Side-chain changes in a nanobody designed against ribosomal protein L9

Target, 50S ribosomal protein L9 from a Sporichthyaceae bacterium (possibly a single domain): MALEASPVKLNVKAGEAGRLFGSVTEKDVALAVRQAGGPDVDRRRIALADHIKTVGTYKVKVTLHPKVIATINLEVAKA

Starting nanobody, numbered sequentially rather than by an antibody scheme: QVQLVESGGGSVQAGGSLRLSCAASGTGPRIKAVGWFRQAPGKEREGVAALYINFNAPYYADSVKGRFTVSLDNAKNTVYLQMNSLKPEDTALYYCAAASRSVNSLLPPSEYDYWGQGTQVTVSA

Structures and binding outcomes alike were predictions from a modelled interface, not measurements.

1. The first candidate changed binder Phe55 to Ala in CDR2 and Val103 to Leu in CDR3. Phe55 had rested against target Val8, Val33, Gly38, Leu64 and Ile72, whereas Val103 only grazed target Arg34 and Gly37 to Pro39. The variant was predicted to be far less able to bind, and the starting design remained the current lead. No reliable pose emerged. Removing a ring from a hydrophobic patch was a plausible cause, although the two changes were not separated.

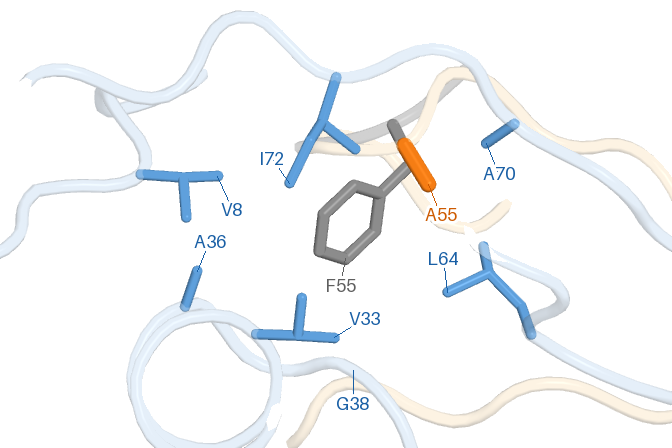
Phe55 to Ala, laid onto the earlier pose near target Val8, Val33, Leu64 and Ile72, with the old side chain gray, the new one orange and target residues blue. In every panel, a dashed line is a polar contact in that particular model; the text follows the consensus of the predictions, so the two can differ.

2. Binder Ser105, a CDR3 residue with no consistent target contact, was changed to Asn. The computed effect on binding was favorable, and this candidate became the current lead. Asn105 hydrogen-bonded to target His65, probably because its longer amide reached where serine could not. Binder Val103 also gained a backbone hydrogen bond with target Gly37, while binder Asn54 lost one of its bonds to target Ser6.

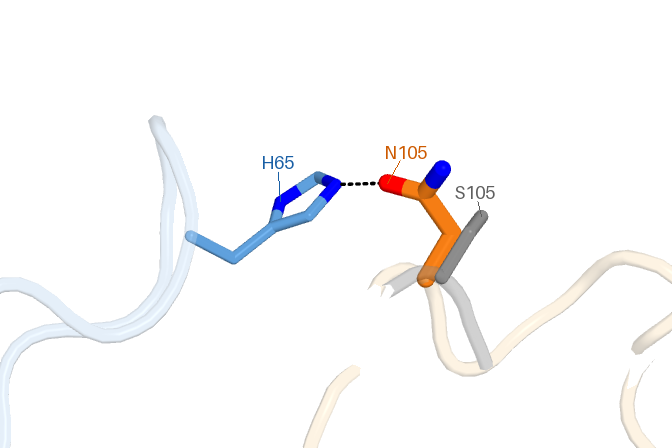
Ser105 to Asn, with target His65.

3. Binder Val34 to Ile in CDR1 was combined with Phe55 to Met. Val34 had only brushed target Leu3, while Phe55 lay against the hydrophobic patch. Predicted binding was much weaker than for the current lead, and neither change was kept. The binder could not be placed with confidence. Flexible methionine may have been a poor substitute for a flat ring, but the added bulk at position 34 could also have mattered.

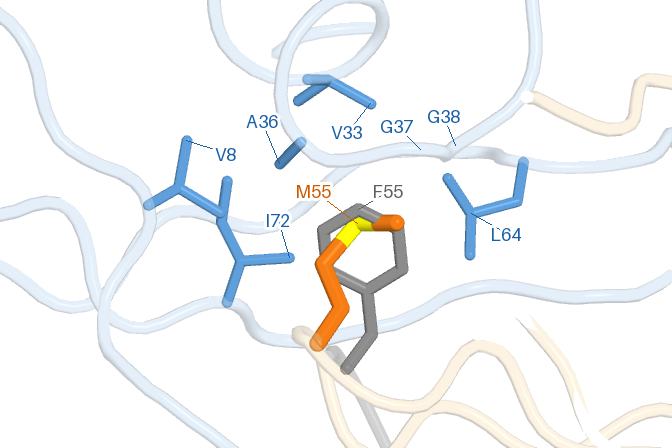
Phe55 to Met, with target Val8, Val33, Leu64 and Ile72.

4. This candidate carried binder Pro29 to Ala in CDR1 and Ser102 to Tyr in CDR3. Pro29 had made marginal contact with target Ala2; Ser102 had touched target Arg34 and Gly37 and hydrogen-bonded to the Arg34 backbone. With both changes made, binding was expected to be far poorer, and the current lead stood. No dependable pose was found. Tyrosine may have been too long to make serine's close backbone bond, though its effect was not isolated.

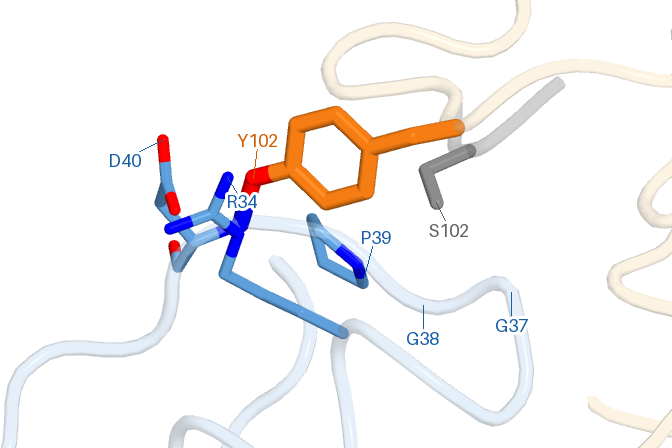
Ser102 to Tyr, with target Arg34 and Gly37 to Asp40.

5. In CDR3, Asn104 to Phe was paired with Asn105 to Ile. Asn104 had contacted target Pro39 and hydrogen-bonded to Arg34 and the Asp40 backbone, and Asn105 had bonded to target His65. The modelled mutant looked like a step backward and was dropped. Phe104 lay against target Pro39, Leu64 and His65, bonding to His65 through its own backbone, while Ile105 scarcely reached that residue. Binder Tyr52 lost contact with target Gly38, Pro39 and Leu64. The new hydrophobic contacts apparently did not repay these losses.

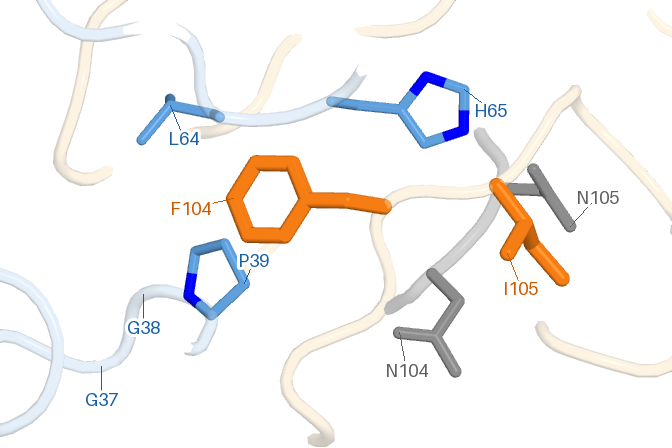
Asn104 to Phe and Asn105 to Ile, with the old binder laid onto the new pose near target Pro39, Leu64 and His65.

6. Binder Ile31 in CDR1 was changed to Val. It had touched target Ala2 and Leu3 and shared a backbone hydrogen bond with Ala2. The variant was predicted to bind about as well as the current lead, which was retained. Val31 kept the bond and the Leu3 contact, although binder Asn74 lost a bond to the Leu3 backbone. Isoleucine's extra carbon seemed dispensable.

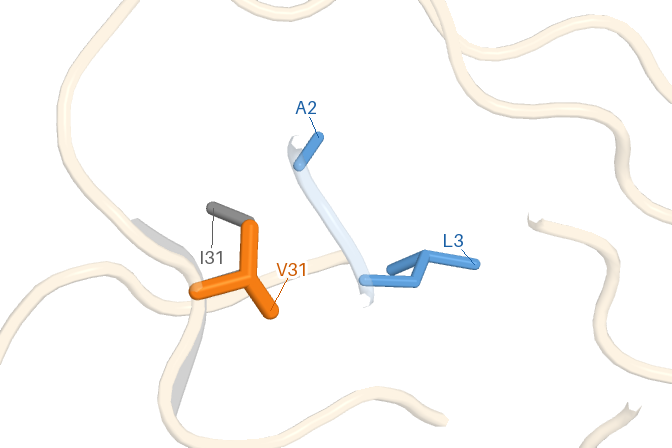
Ile31 to Val, with target Ala2 and Leu3.

7. Binder Asn54 in CDR2 was changed to Phe. It had contacted target Ala5 and Ser6 and hydrogen-bonded to the backbones of Ser6 and Ala36. The predicted effect was unfavorable, and the change was not kept. In a shifted pose, Phe54 touched target Ser6, Val8, Val33 and Ala36 to Pro39, with a backbone-to-backbone bond to Ser6. The Ala36 bond disappeared, as did that between binder Ile31 and target Ala2, suggesting that broader contact could not replace well-placed hydrogen bonds.

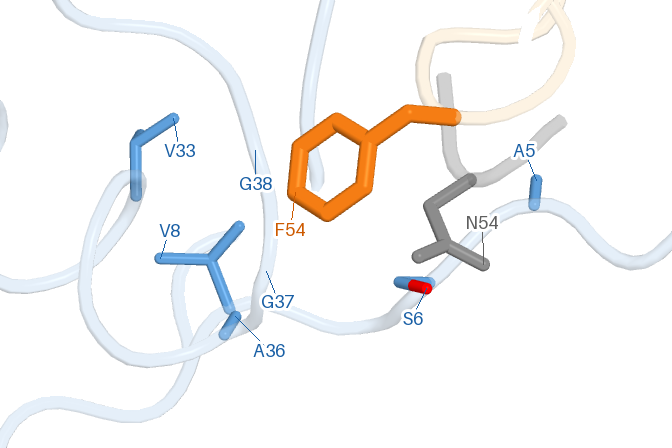
Asn54 to Phe, with target Ser6, Val8, Val33 and Ala36.

8. Two CDR1 changes were combined, Gly26 to Ala and Ile31 to Val. Gly26 had no stable target contact, and Ile31 had engaged target Ala2 and Leu3. Computed binding was stronger, and both changes entered the current lead. Ala26 formed a backbone hydrogen bond with target Met1, Val31 kept the Ala2 bond, and binder Arg30 and Val34 gained contact with target Glu4 and Leu3, respectively. Because Val31 alone had been neutral, the gain probably depended on Ala26, which may have restrained the loop.

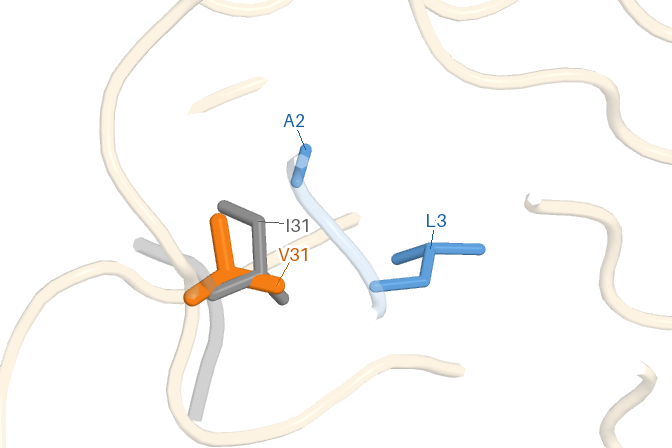
Ile31 to Val, shown beside target Ala2 and Leu3.

9. Binder Ser102 to Gly removed the side chain that had bonded to the target Arg34 backbone, beside Gly37. With this change, binding was expected to be much poorer, and the current lead was unaltered. No trustworthy pose resulted. Loss of the hydroxyl, greater CDR3 flexibility, or both could have been responsible.

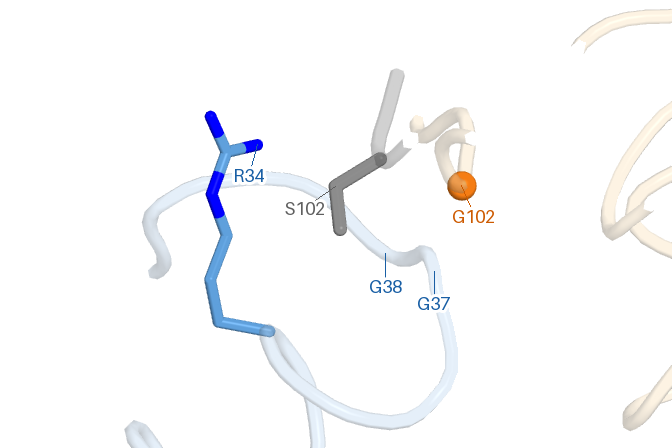
Ser102 to Gly, laid onto the earlier pose near target Arg34, Gly37 and Gly38.

10. Binder Asn54 to Phe was tested again, now alongside Ala26 and Val31. Asn54 had still bonded to the backbones of target Ser6 and Ala36. In the prediction, the mutant looked like a large step backward, and it was discarded. The ring touched the same target residues as before, but both hydrogen bonds were lost, along with a salt bridge from binder Arg30 to target Glu4. Polar contacts again seemed to outweigh added packing.

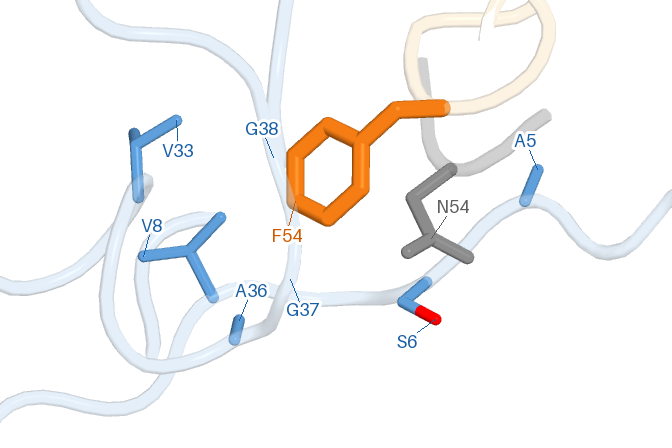
Asn54 to Phe, with target Ala5, Ser6, Val8, Val33 and Ala36.

11. Binder Pro29, which had only skimmed target Ala2, was changed to Gly. The variant was predicted to be less able to bind than the current lead and was set aside. Gly29 made the same faint contact. Elsewhere some contacts formed, but binder Val2, Arg30 and Val34 lost packing against the target's N-terminal segment. Proline may have served mainly to shape CDR1.

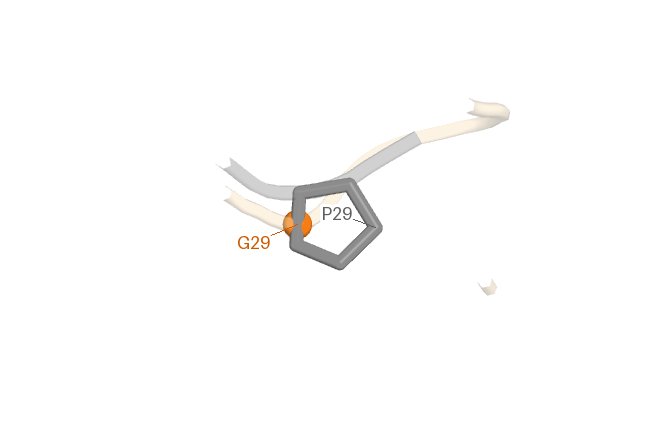
Pro29 to Gly, with no target residue close enough to be drawn.

12. The same binder proline, at the edge of contact with target Ala2, underwent the change Pro29 to Tyr. The computed effect was unfavorable, and the current lead kept proline. Tyr29 hardly reached target Met1 and Ala2. Binder Val31 gained packing, while Val2, Val34 and Ile53 each lost a contact. Similar outcomes for tiny and large replacements pointed to proline's backbone constraint rather than its size.

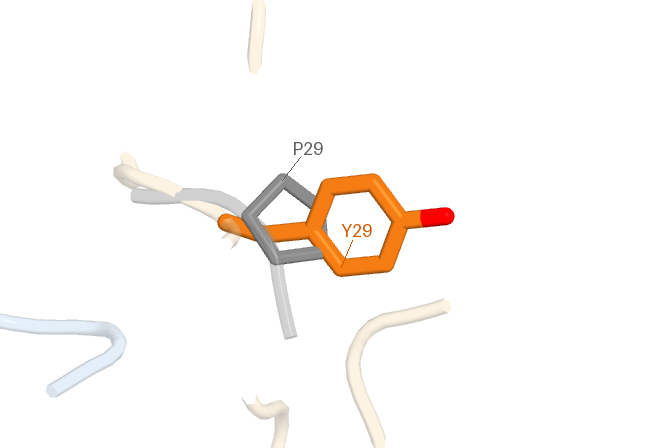
Pro29 to Tyr, with no target residue near enough to appear.

13. Binder Asn54 to Tyr replaced the amide that had bridged the backbones of target Ser6 and Ala36. Predicted binding was far weaker than for the current lead, and the change was rejected. No secure pose was available to explain this, but it agreed with the phenylalanine results: an aromatic ring probably could not reproduce the compact polar bridge.

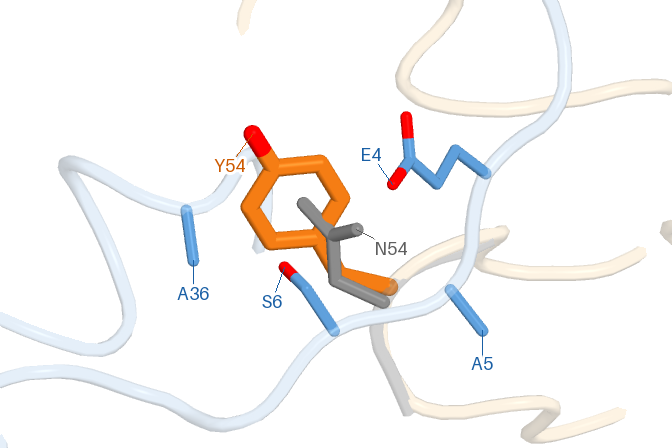
Asn54 to Tyr, with target Glu4, Ala5, Ser6 and Ala36.

14. Binder Ile53 in CDR2, which had leaned on target Leu3 and Ala5, was changed to Pro. With proline in place, binding was expected to be poorer, and the current lead stood. Pro53 only grazed those residues, and binder Arg30 lost its salt bridge to target Glu4 and its hydrogen bond to Ser6, despite gains elsewhere. Proline probably offered less hydrophobic reach and may have distorted the loop.

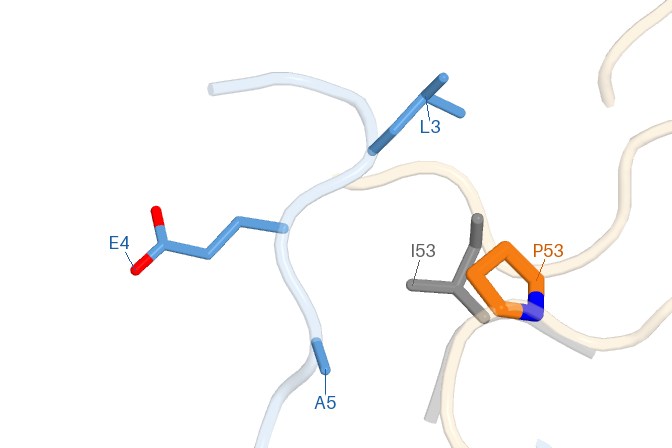
Ile53 to Pro, with target Leu3, Glu4 and Ala5.

15. Binder Phe55 to Tyr added a hydroxyl to the ring seated among target Val8, Val33, Ala36, Gly38, Leu64 and Ile72. The modelled mutant looked like a major setback and was not carried forward. Its placement on the target was uncertain. The patch presumably lacked room or a polar partner for the hydroxyl, consistent with a close fit to phenylalanine.

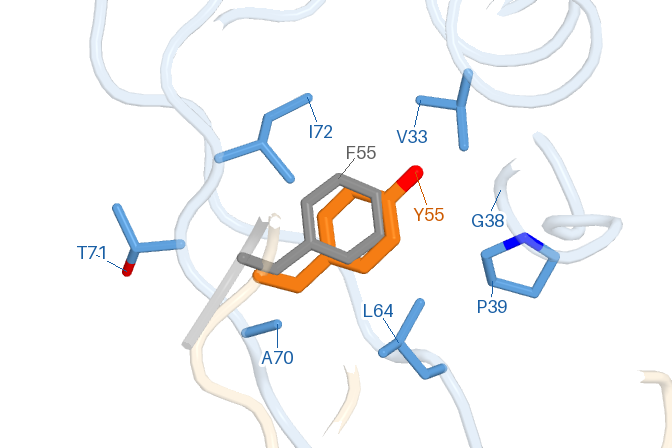
Phe55 to Tyr, with target Val33, Leu64, Ala70 and Ile72.

16. Binder Leu106 in CDR3, which had no persistent target contact, was changed to Pro. The variant was predicted to be better able to bind and became the current lead. Pro106 itself only brushed target His65, but binder Tyr52 and the Asn104 backbone both gained hydrogen bonds to that histidine. A few contacts lapsed, including that of Tyr52 with target Leu64. Proline probably acted indirectly, holding CDR3 in a shape that favored the new bonds.

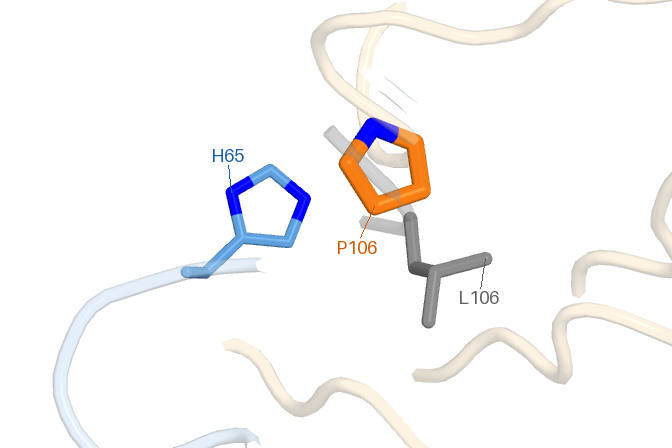
Leu106 to Pro, with target His65.

17. Binder Ser100 to Thr was combined with Ser102 to Gly in CDR3. Ser100 had no regular target contact; Ser102 had bonded to the target Arg34 backbone and touched Gly37. The predicted effect was unfavorable, and neither change was kept. Thr100 likewise made no lasting contact, and Gly102 lost the hydrogen bond. That loss was the likelier cause, given candidate 9, though the contacts did not explain the smaller penalty here.

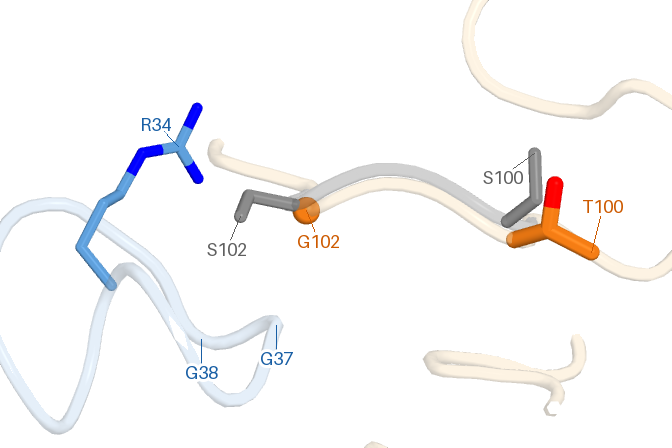
Ser102 to Gly and Ser100 to Thr, with target Arg34, Gly37 and Gly38.

The best design overall was candidate 16, which carried Gly26 to Ala, Ile31 to Val, Ser105 to Asn and Leu106 to Pro. It was predicted to bind far better than the starting nanobody, with a confidently modelled interface.

Final sequence: QVQLVESGGGSVQAGGSLRLSCAASATGPRVKAVGWFRQAPGKEREGVAALYINFNAPYYADSVKGRFTVSLDNAKNTVYLQMNSLKPEDTALYYCAAASRSVNNPLPPSEYDYWGQGTQVTVSA

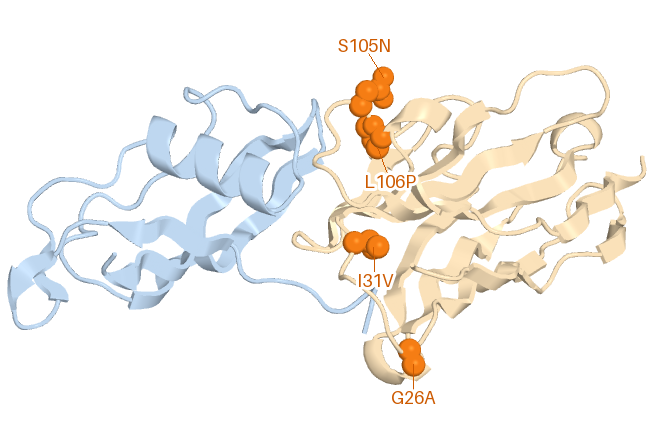
The whole final complex, with the target pale blue, the binder pale orange and side chains that differ from the start as orange spheres.

The predictions favored a binder with phenylalanine at position 55, against target Val8, Val33, Leu64 and Ile72, and a branched hydrophobic residue at 53, against target Leu3 and Ala5. They favored small polar side chains where the target offered backbone: binder Asn54 for Ser6 and Ala36, Ser102 for Arg34 and, less directly tested, Asn104 for Asp40. Binder Arg30 and Val31 held the target's N-terminal segment through a salt bridge and hydrogen bonds, while binder Tyr52 and the Asn104 backbone engaged target His65.

The predicted gains involved binder positions that had lacked steady contact, with alanine favored at 26, asparagine at 105 and proline at 106. The bonds first made by Ala26 and Asn105 were not among the final design's main contacts, so loop shape may also have contributed. The predictions argued against aromatic rings at 54, replacing Phe55 even with tyrosine, proline at 53, glycine at 102, a hydrophobic pair at 104 and 105, and giving up Pro29.